Student: The target is bL17, a protein of the bacterial large ribosomal subunit. Its sequence is: MSKPSKGPRLGSGPAHEKLLLGTLAAQLFEKGKLTTTEAKARRLRPLAERLITHAKKGDLPARRRVMARISSKSVVHTLFTEIAPRFATRDGGYTRITKIGPRKGDNAPMAVIEMVEAGSPVKKVAKKAAAKAE

The starting binder is a nanobody: QVQLQESGGGLVQPGGSLRLSCAASGSISSINWLGWYRQDPGKGRELVALINRMGFTYYAGSVKGRFTISRDNAKNTVYLEMSSLKPEDTAVYYCNAIAISDSGRRRQFWGQGTQVTVSS

Here is the predicted structure of the unmutated complex.
């Protein structure tokens, strides 16, 4: 078994971690949710929320900052035109992490990170709605 | 530091149209979103529509397809074209400006409101 050693970081160094997190952020924005290790989800969350904040600001400097982390122009377009408007009236808390237990093999703790639904009070709507299990 | 002045409200028959205007002045370079909320008596303010500097728009489901928000950047004015008006659209309409900080905190600024009444 000749896998590279990883230590506690998400990759082999800061540049590789930055690229990985940018790729994960793009997947999150494209698909709305993402299953990954708990460590990656915790590292991704502040980046994803910062990128949403930039897109909410909606100016050229903000677009450049987002493009520095996400190479896909299609995903950046979606972030600015579809995702950011839905969160324009919300003060942070755009994502949620749900732990789902260890994976087989290396027993790594796994989680789902997903974007929350806009416009709903998280606690009261979830309880009163009763039907939202996902 | 941001002042918002609404105009264009009034009385209109069901099925009619109105155009609201909101002129923004003051420290407007920090404003990311301009738009409209409305308020029925005894209720909280309900979002109607928002537009950002890049022209991207957001509409509440209850007005989608009937209302159109636009802005004139040269005049720092936002417009709400309201068509197919219903009695349920009767409310005080408030112009709203939203500034988003780098940390994601928002500040809101409000106009004084303009009454829209839809009745036969």
């Amino acid at each position: 078994m000749s896998k590279p050693s990883k230590g506690p970081r998400l990759g082999s160094g800061p540049a590789h971690e930055k690229l990985l997190l940018g790729t994960l952020a793009a997947q999150l924005f494209e698909k709305g949710k993402l299953t990954t290790t708990e460590a990656k989800a915790r590292r991704l969350r502040p980046l994803a929320e910062r990128l949403i904040t930039h897109a909410k600001k909606g100016d050229l400097p903000a677009r450049r900052r987002v493009m520095a982390r996400i190479s896909s122009k299609s995903v950046v377009h979606t972030l600015f035109t579809e995702i950011a408007p839905r969160f324009a009236t919300r003060d942070g808390g755009y994502t949620r992490i749900t732990k789902i237990g260890p994976r087989k093999g290396d027993n790594a703790p796994m989680a789902v990170i997903e974007m929350v639904e806009a416009g709903s009070p998280v606690k009261k709507v979830a309880k009163k709605a009763a039907a939202k299990a996902e | 530091q941001v002042q918002l002045q609404e105009s264009g409200g009034g009385l209109v028959q069901p099925g009619g149209s109105l155009r609201l205007s909101c002129a923004a002045s003051g420290s407007i370079s920090s404003i990311n979103w301009l738009g409209w909320y409305r308020q029925d008596p005894g209720k909280g303010r309900e979002l109607v529509a928002l537009i950002n500097r890049m022209g991207f728009t957001y509409y509440a489901g209850s007005v989608k397809g009937r209302f159109t928000i636009s802005r004139d950047n040269a005049k720092n004015t936002v417009y709400l074209e309201m068509s197919s008006l219903k009695p349920e659209d009767t409310a005080v309409y408030y112009c709203n400006a939203i500034a988003i900080s780098d940390s994601g905190r928002r500040r809101q600024f409000w106009g004084q409101g303009t009454q829209v009444t839809v009745s036969s």

Where does it sit?

Tutor: On a patch of helices and loops spanning target T53 to R63 and F80 to Y94. Numbering runs sequentially along each chain, with no antibody scheme. All structures and binding outcomes here come from computer prediction, not measurement.

Student: The first round mutates the binder's CDR3. Are S103G and R106A together enhancing, neutral or detrimental?

Tutor: Enhancing, by prediction, so they enter the baseline. A106 gives up arginine's salt bridge to target D91 and hydrogen bond to T89, but still rests against T89 and bonds to D91 through its backbone. G103 grazes target T53, where serine had no steady contact. Binder G104 gains a backbone hydrogen bond to K56, and binder R105 meets D91. The loop may settle closer, though neither mutation can be credited alone.

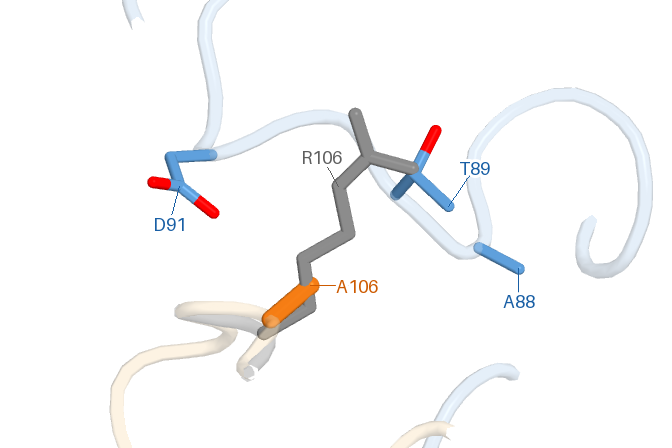
R106A near target A88, T89 and D91, with the old binder laid onto the new pose; old side chains are gray, new ones orange and target residues blue. Only one of the repeated predictions is pictured each time, with dashes for its possible hydrogen bonds; the discussion ignores those that don't recur across predictions.

Student: What's the verdict on Q108E?

Tutor: Very unfavourable, with much weaker predicted binding. This CDR3 glutamine lies against target T89, and with glutamate no reliable pose emerges. Their shapes are similar, so charge may be responsible.

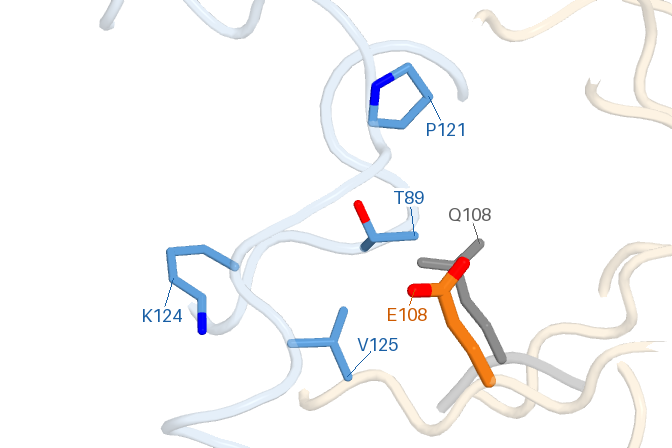
Q108E with target T89, P121, K124 and V125.

Student: How would you categorise F56L, in CDR2?

Tutor: Affinity-enhancing in the model, and it joins the baseline. Phenylalanine touches target F80 and T81, while leucine touches only T81. The smaller hydrophobic group may fit more easily, but the contacts don't explain the gain.

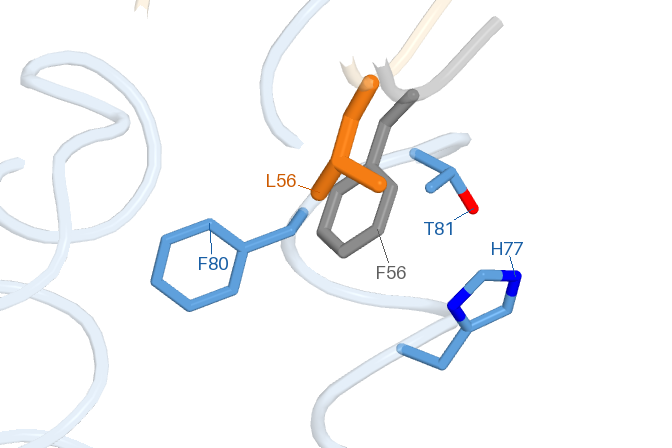
F56L with target H77, F80 and T81.

Student: Does I100D, in CDR3, sacrifice binding strength?

Tutor: Yes, a great deal is predicted to go. Isoleucine packs against target K56 and K57, and its backbone hydrogen-bonds to K57. Aspartate might seem a natural partner for lysines, yet it yields no dependable pose. Their hydrocarbon stems probably need a nonpolar neighbour.

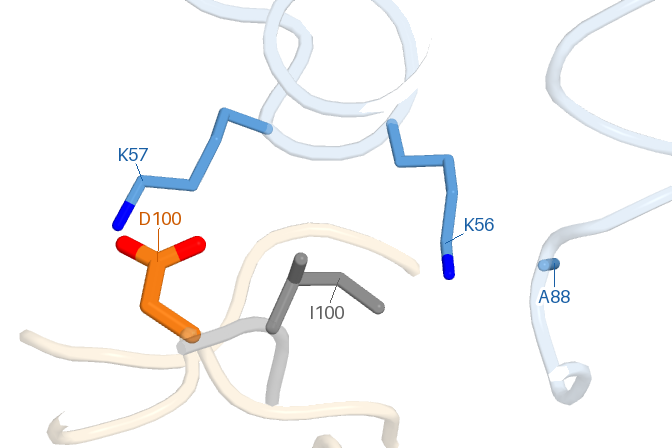
I100D laid onto the earlier design's pose, with target K56, K57 and A88.

Student: Would I100V with S101T improve, impair or maintain binding?

Tutor: The pair likely impairs it. Valine keeps isoleucine's contacts, and threonine, like serine, only brushes target T53 and K57. Valine may fill the space less well, but the contacts show no cause, and either mutation could be responsible.

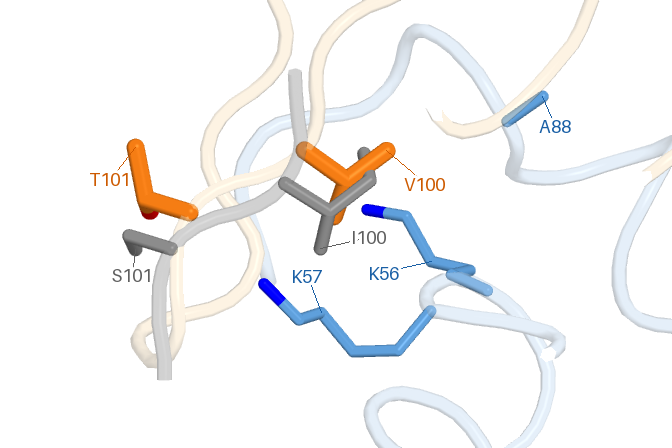
I100V and S101T with target K56, K57 and A88.

Student: What's the likely effect of G104P, also in CDR3?

Tutor: Likely a large loss in binding. Glycine's backbone hydrogen-bonds to target K56, and the proline variant cannot be placed with confidence. Proline lacks an amide hydrogen and restricts the backbone, either of which could disrupt that contact.

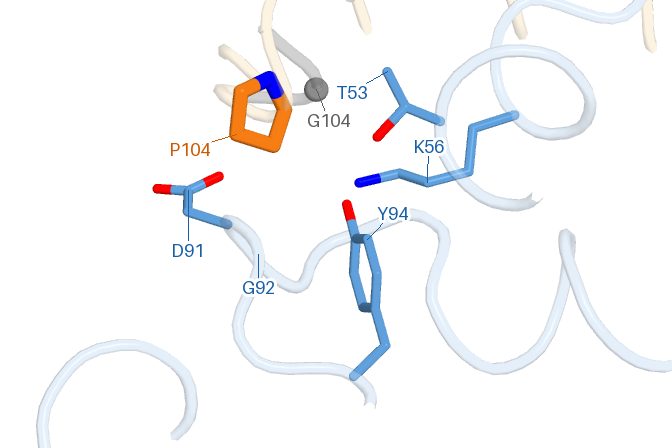
G104P with target T53, K56, D91 and Y94.

Student: And how would you classify G104D?

Tutor: Strongly detrimental in the prediction, again without a trustworthy pose. Aspartate retains the amide hydrogen, so that alone cannot explain both results. Reaching target K56 may require glycine's compactness or flexibility.

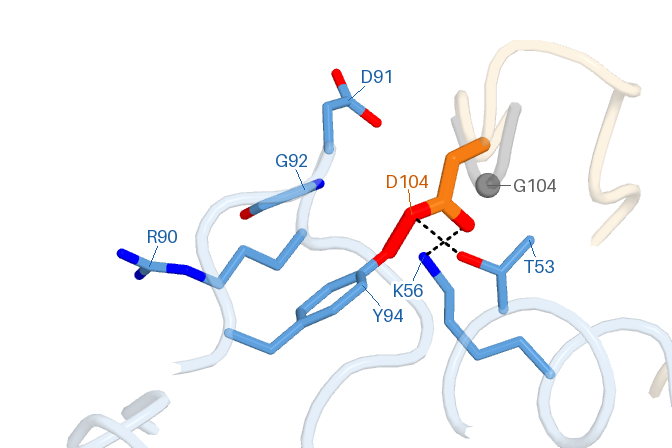
G104D with target T53, K56, R90 and D91.

Student: What's the verdict on I100A with G103S?

Tutor: Unfavourable, with far weaker modelled binding and no settled pose. Alanine offers target K56 and K57 much less surface than isoleucine, while serine replaces the glycine that skims T53. The starting design has a pose with that serine, so I suspect alanine, but this round doesn't separate them.

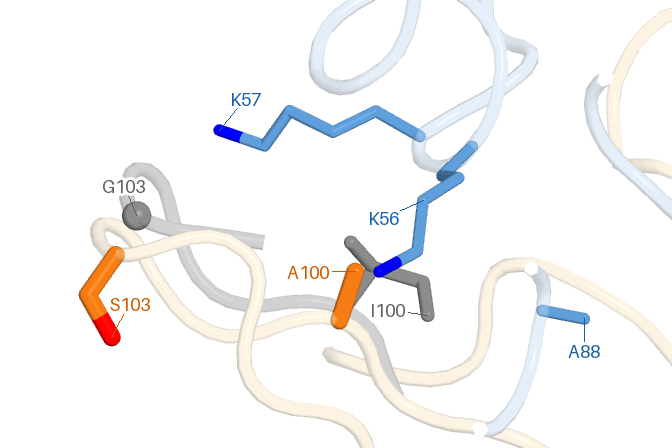
I100A and G103S with target K56, K57 and A88.

Student: Which category fits W33F, in CDR1?

Tutor: Strongly affinity-enhancing, as computed, and it becomes part of the baseline. Tryptophan hydrogen-bonds to the backbone of target K56 and contacts A84 and P85. Phenylalanine forgoes that bond and nestles against K56, P85 and A88. Binder M54 gains a backbone-to-backbone hydrogen bond with target G58, and binder Y58 gains contact with E82 and R86. The smaller ring seems to let CDR2 seat better.

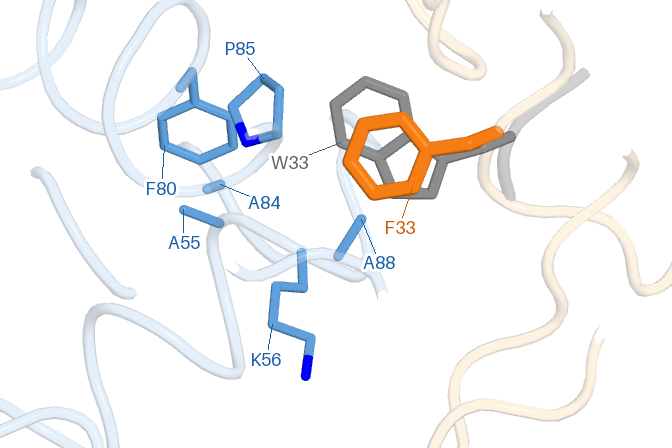
W33F with target K56, A84, P85 and A88.

Student: Does G104E cost binding strength?

Tutor: Yes, predicted strength falls. Glutamate touches and hydrogen-bonds to target T53, but glycine's bond to K56 disappears. Although binder I98 reaches target A88, binder I100 loses its hold on K57 and binder Y58 leaves E82. Accommodating the side chain apparently shifts the interface.

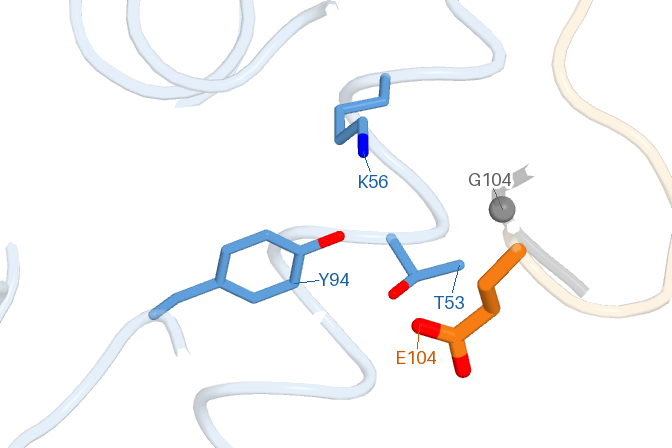
G104E with target T53, K56 and Y94.

Student: Can you estimate how R53K, in CDR2, affects binding?

Tutor: It likely maintains it, and the baseline keeps arginine. Both long, positive side chains lie against target D59, so they seem interchangeable here.

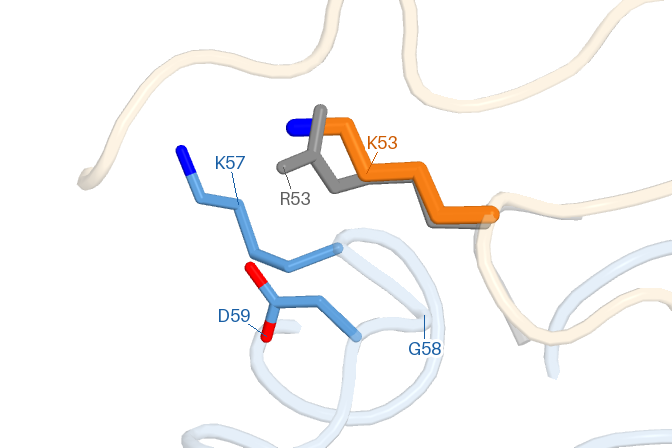
R53K with target K57, G58 and D59, the old binder laid onto the new pose.

Student: What would you expect from F33E?

Tutor: Likely a severe loss in binding, with no convincing pose. Glutamate replaces the ring that covers target K56, P85 and A88. Burying a charge on that largely nonpolar surface is probably costly, even beside a lysine.

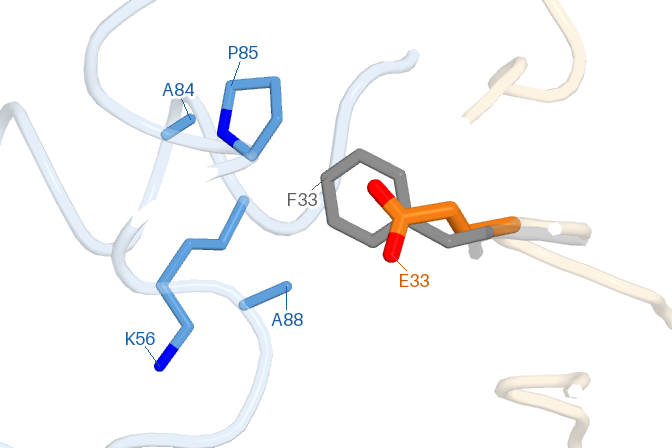
F33E laid onto the earlier design's pose, with target K56, A84, P85 and A88.

Student: Is G104R enhancing, neutral or detrimental?

Tutor: Detrimental, the model says. Arginine meets target T53 and forms a salt bridge with D91, and binder I98 touches A88. But the bond to target K56 goes, as do binder N32's packing against K57, I100's hydrogen bond to K57 and Y58's contact with R86. Either charge fares worse than glycine, suggesting that the trouble is having a side chain at all.

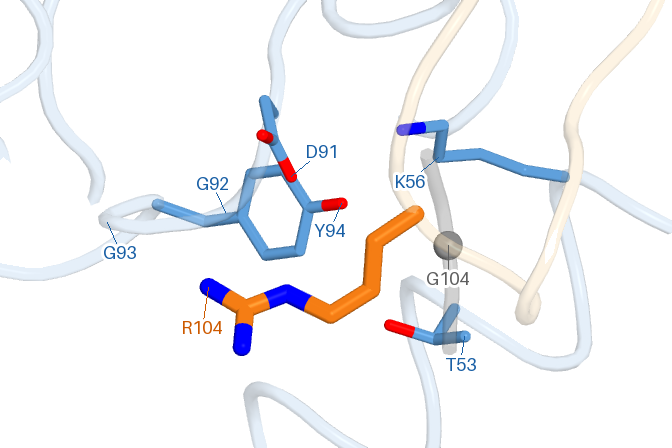
G104R with target T53, K56, D91 and Y94.

Student: What's the verdict on A106G, in CDR3?

Tutor: Unfavourable, with weaker binding expected. Alanine's contact with target T89 and backbone bond to D91 give way to a faint touch on A88. The methyl group probably supplies packing and steadies the loop.

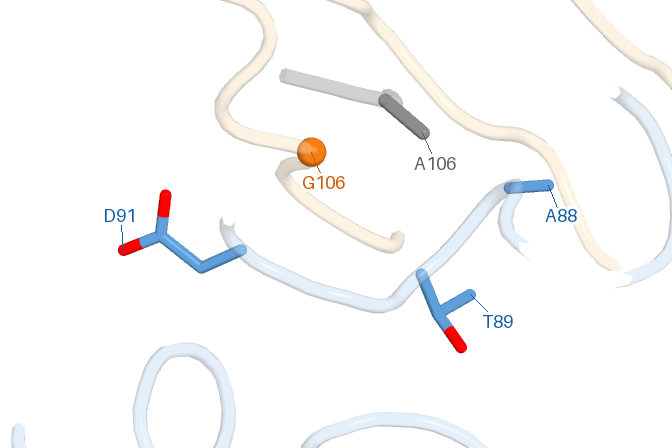
A106G with target A88, T89 and D91.

Student: How would you categorise N32P, in CDR1?

Tutor: Sharply affinity-reducing, by prediction. Proline still touches target K57 but loses asparagine's hydrogen bond to its backbone. Binder N52 leaves target G58, and binder Y58 leaves E82 and R86. New contacts, binder F33 with A84 and I98 with A88, don't compensate. The missing bond or proline's rigidity may tilt the binder.

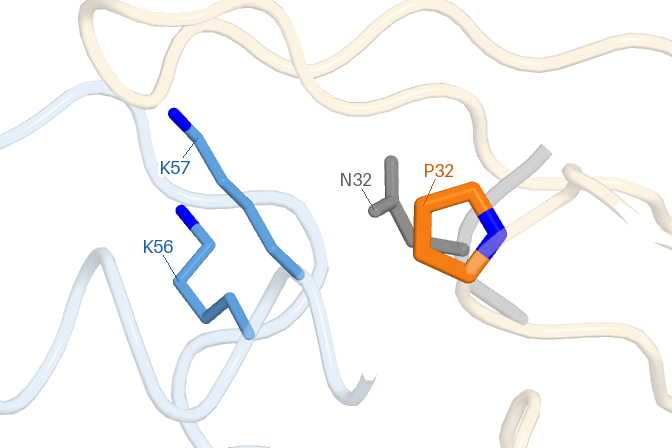
N32P with target K56 and K57, the old binder laid onto the new pose.

Student: Which design comes out best overall?

Tutor: The one carrying W33F, F56L, S103G and R106A. It has a confidently modelled interface and far better predicted binding than the start: QVQLQESGGGLVQPGGSLRLSCAASGSISSINFLGWYRQDPGKGRELVALINRMGLTYYAGSVKGRFTISRDNAKNTVYLEMSSLKPEDTAVYYCNAIAISDGGRARQFWGQGTQVTVSS

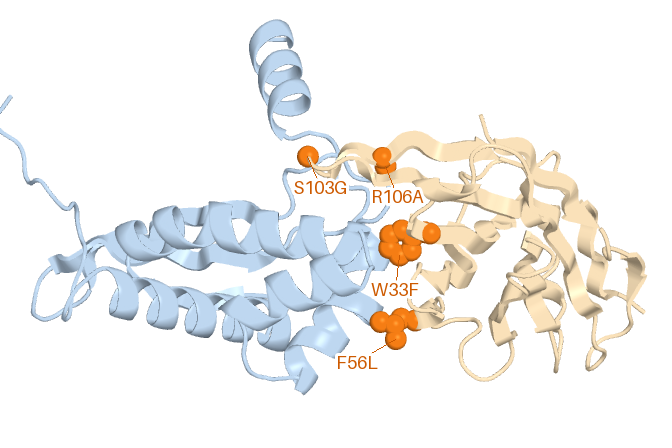
The final complex, with the target pale blue, the binder pale orange and side chains that differ from the start as orange spheres.

Student: So what does this target want from a binder?

Tutor: The predictions favor nonpolar packing and backbone hydrogen bonds around target K56 and K57. That means phenylalanine at binder position 33, reaching across to P85 and A88, isoleucine at 100, asparagine at 32 and glycine at 104. Alanine at 106 and glutamine at 108 suit target T89.

In CDR2, they favor leucine at 56 against target T81 and accept arginine or lysine at 53. Binder M54 and Y58 contribute broad contacts, and binder D102 and R105 form salt bridges with target K57 and D91, though none of these is varied.

They argue against acidic residues at binder positions 33, 100 and 108, proline at 32, glycine at 106 and every replacement tried at 104. On this surface, a snug fit appears to matter more than an added charge pair.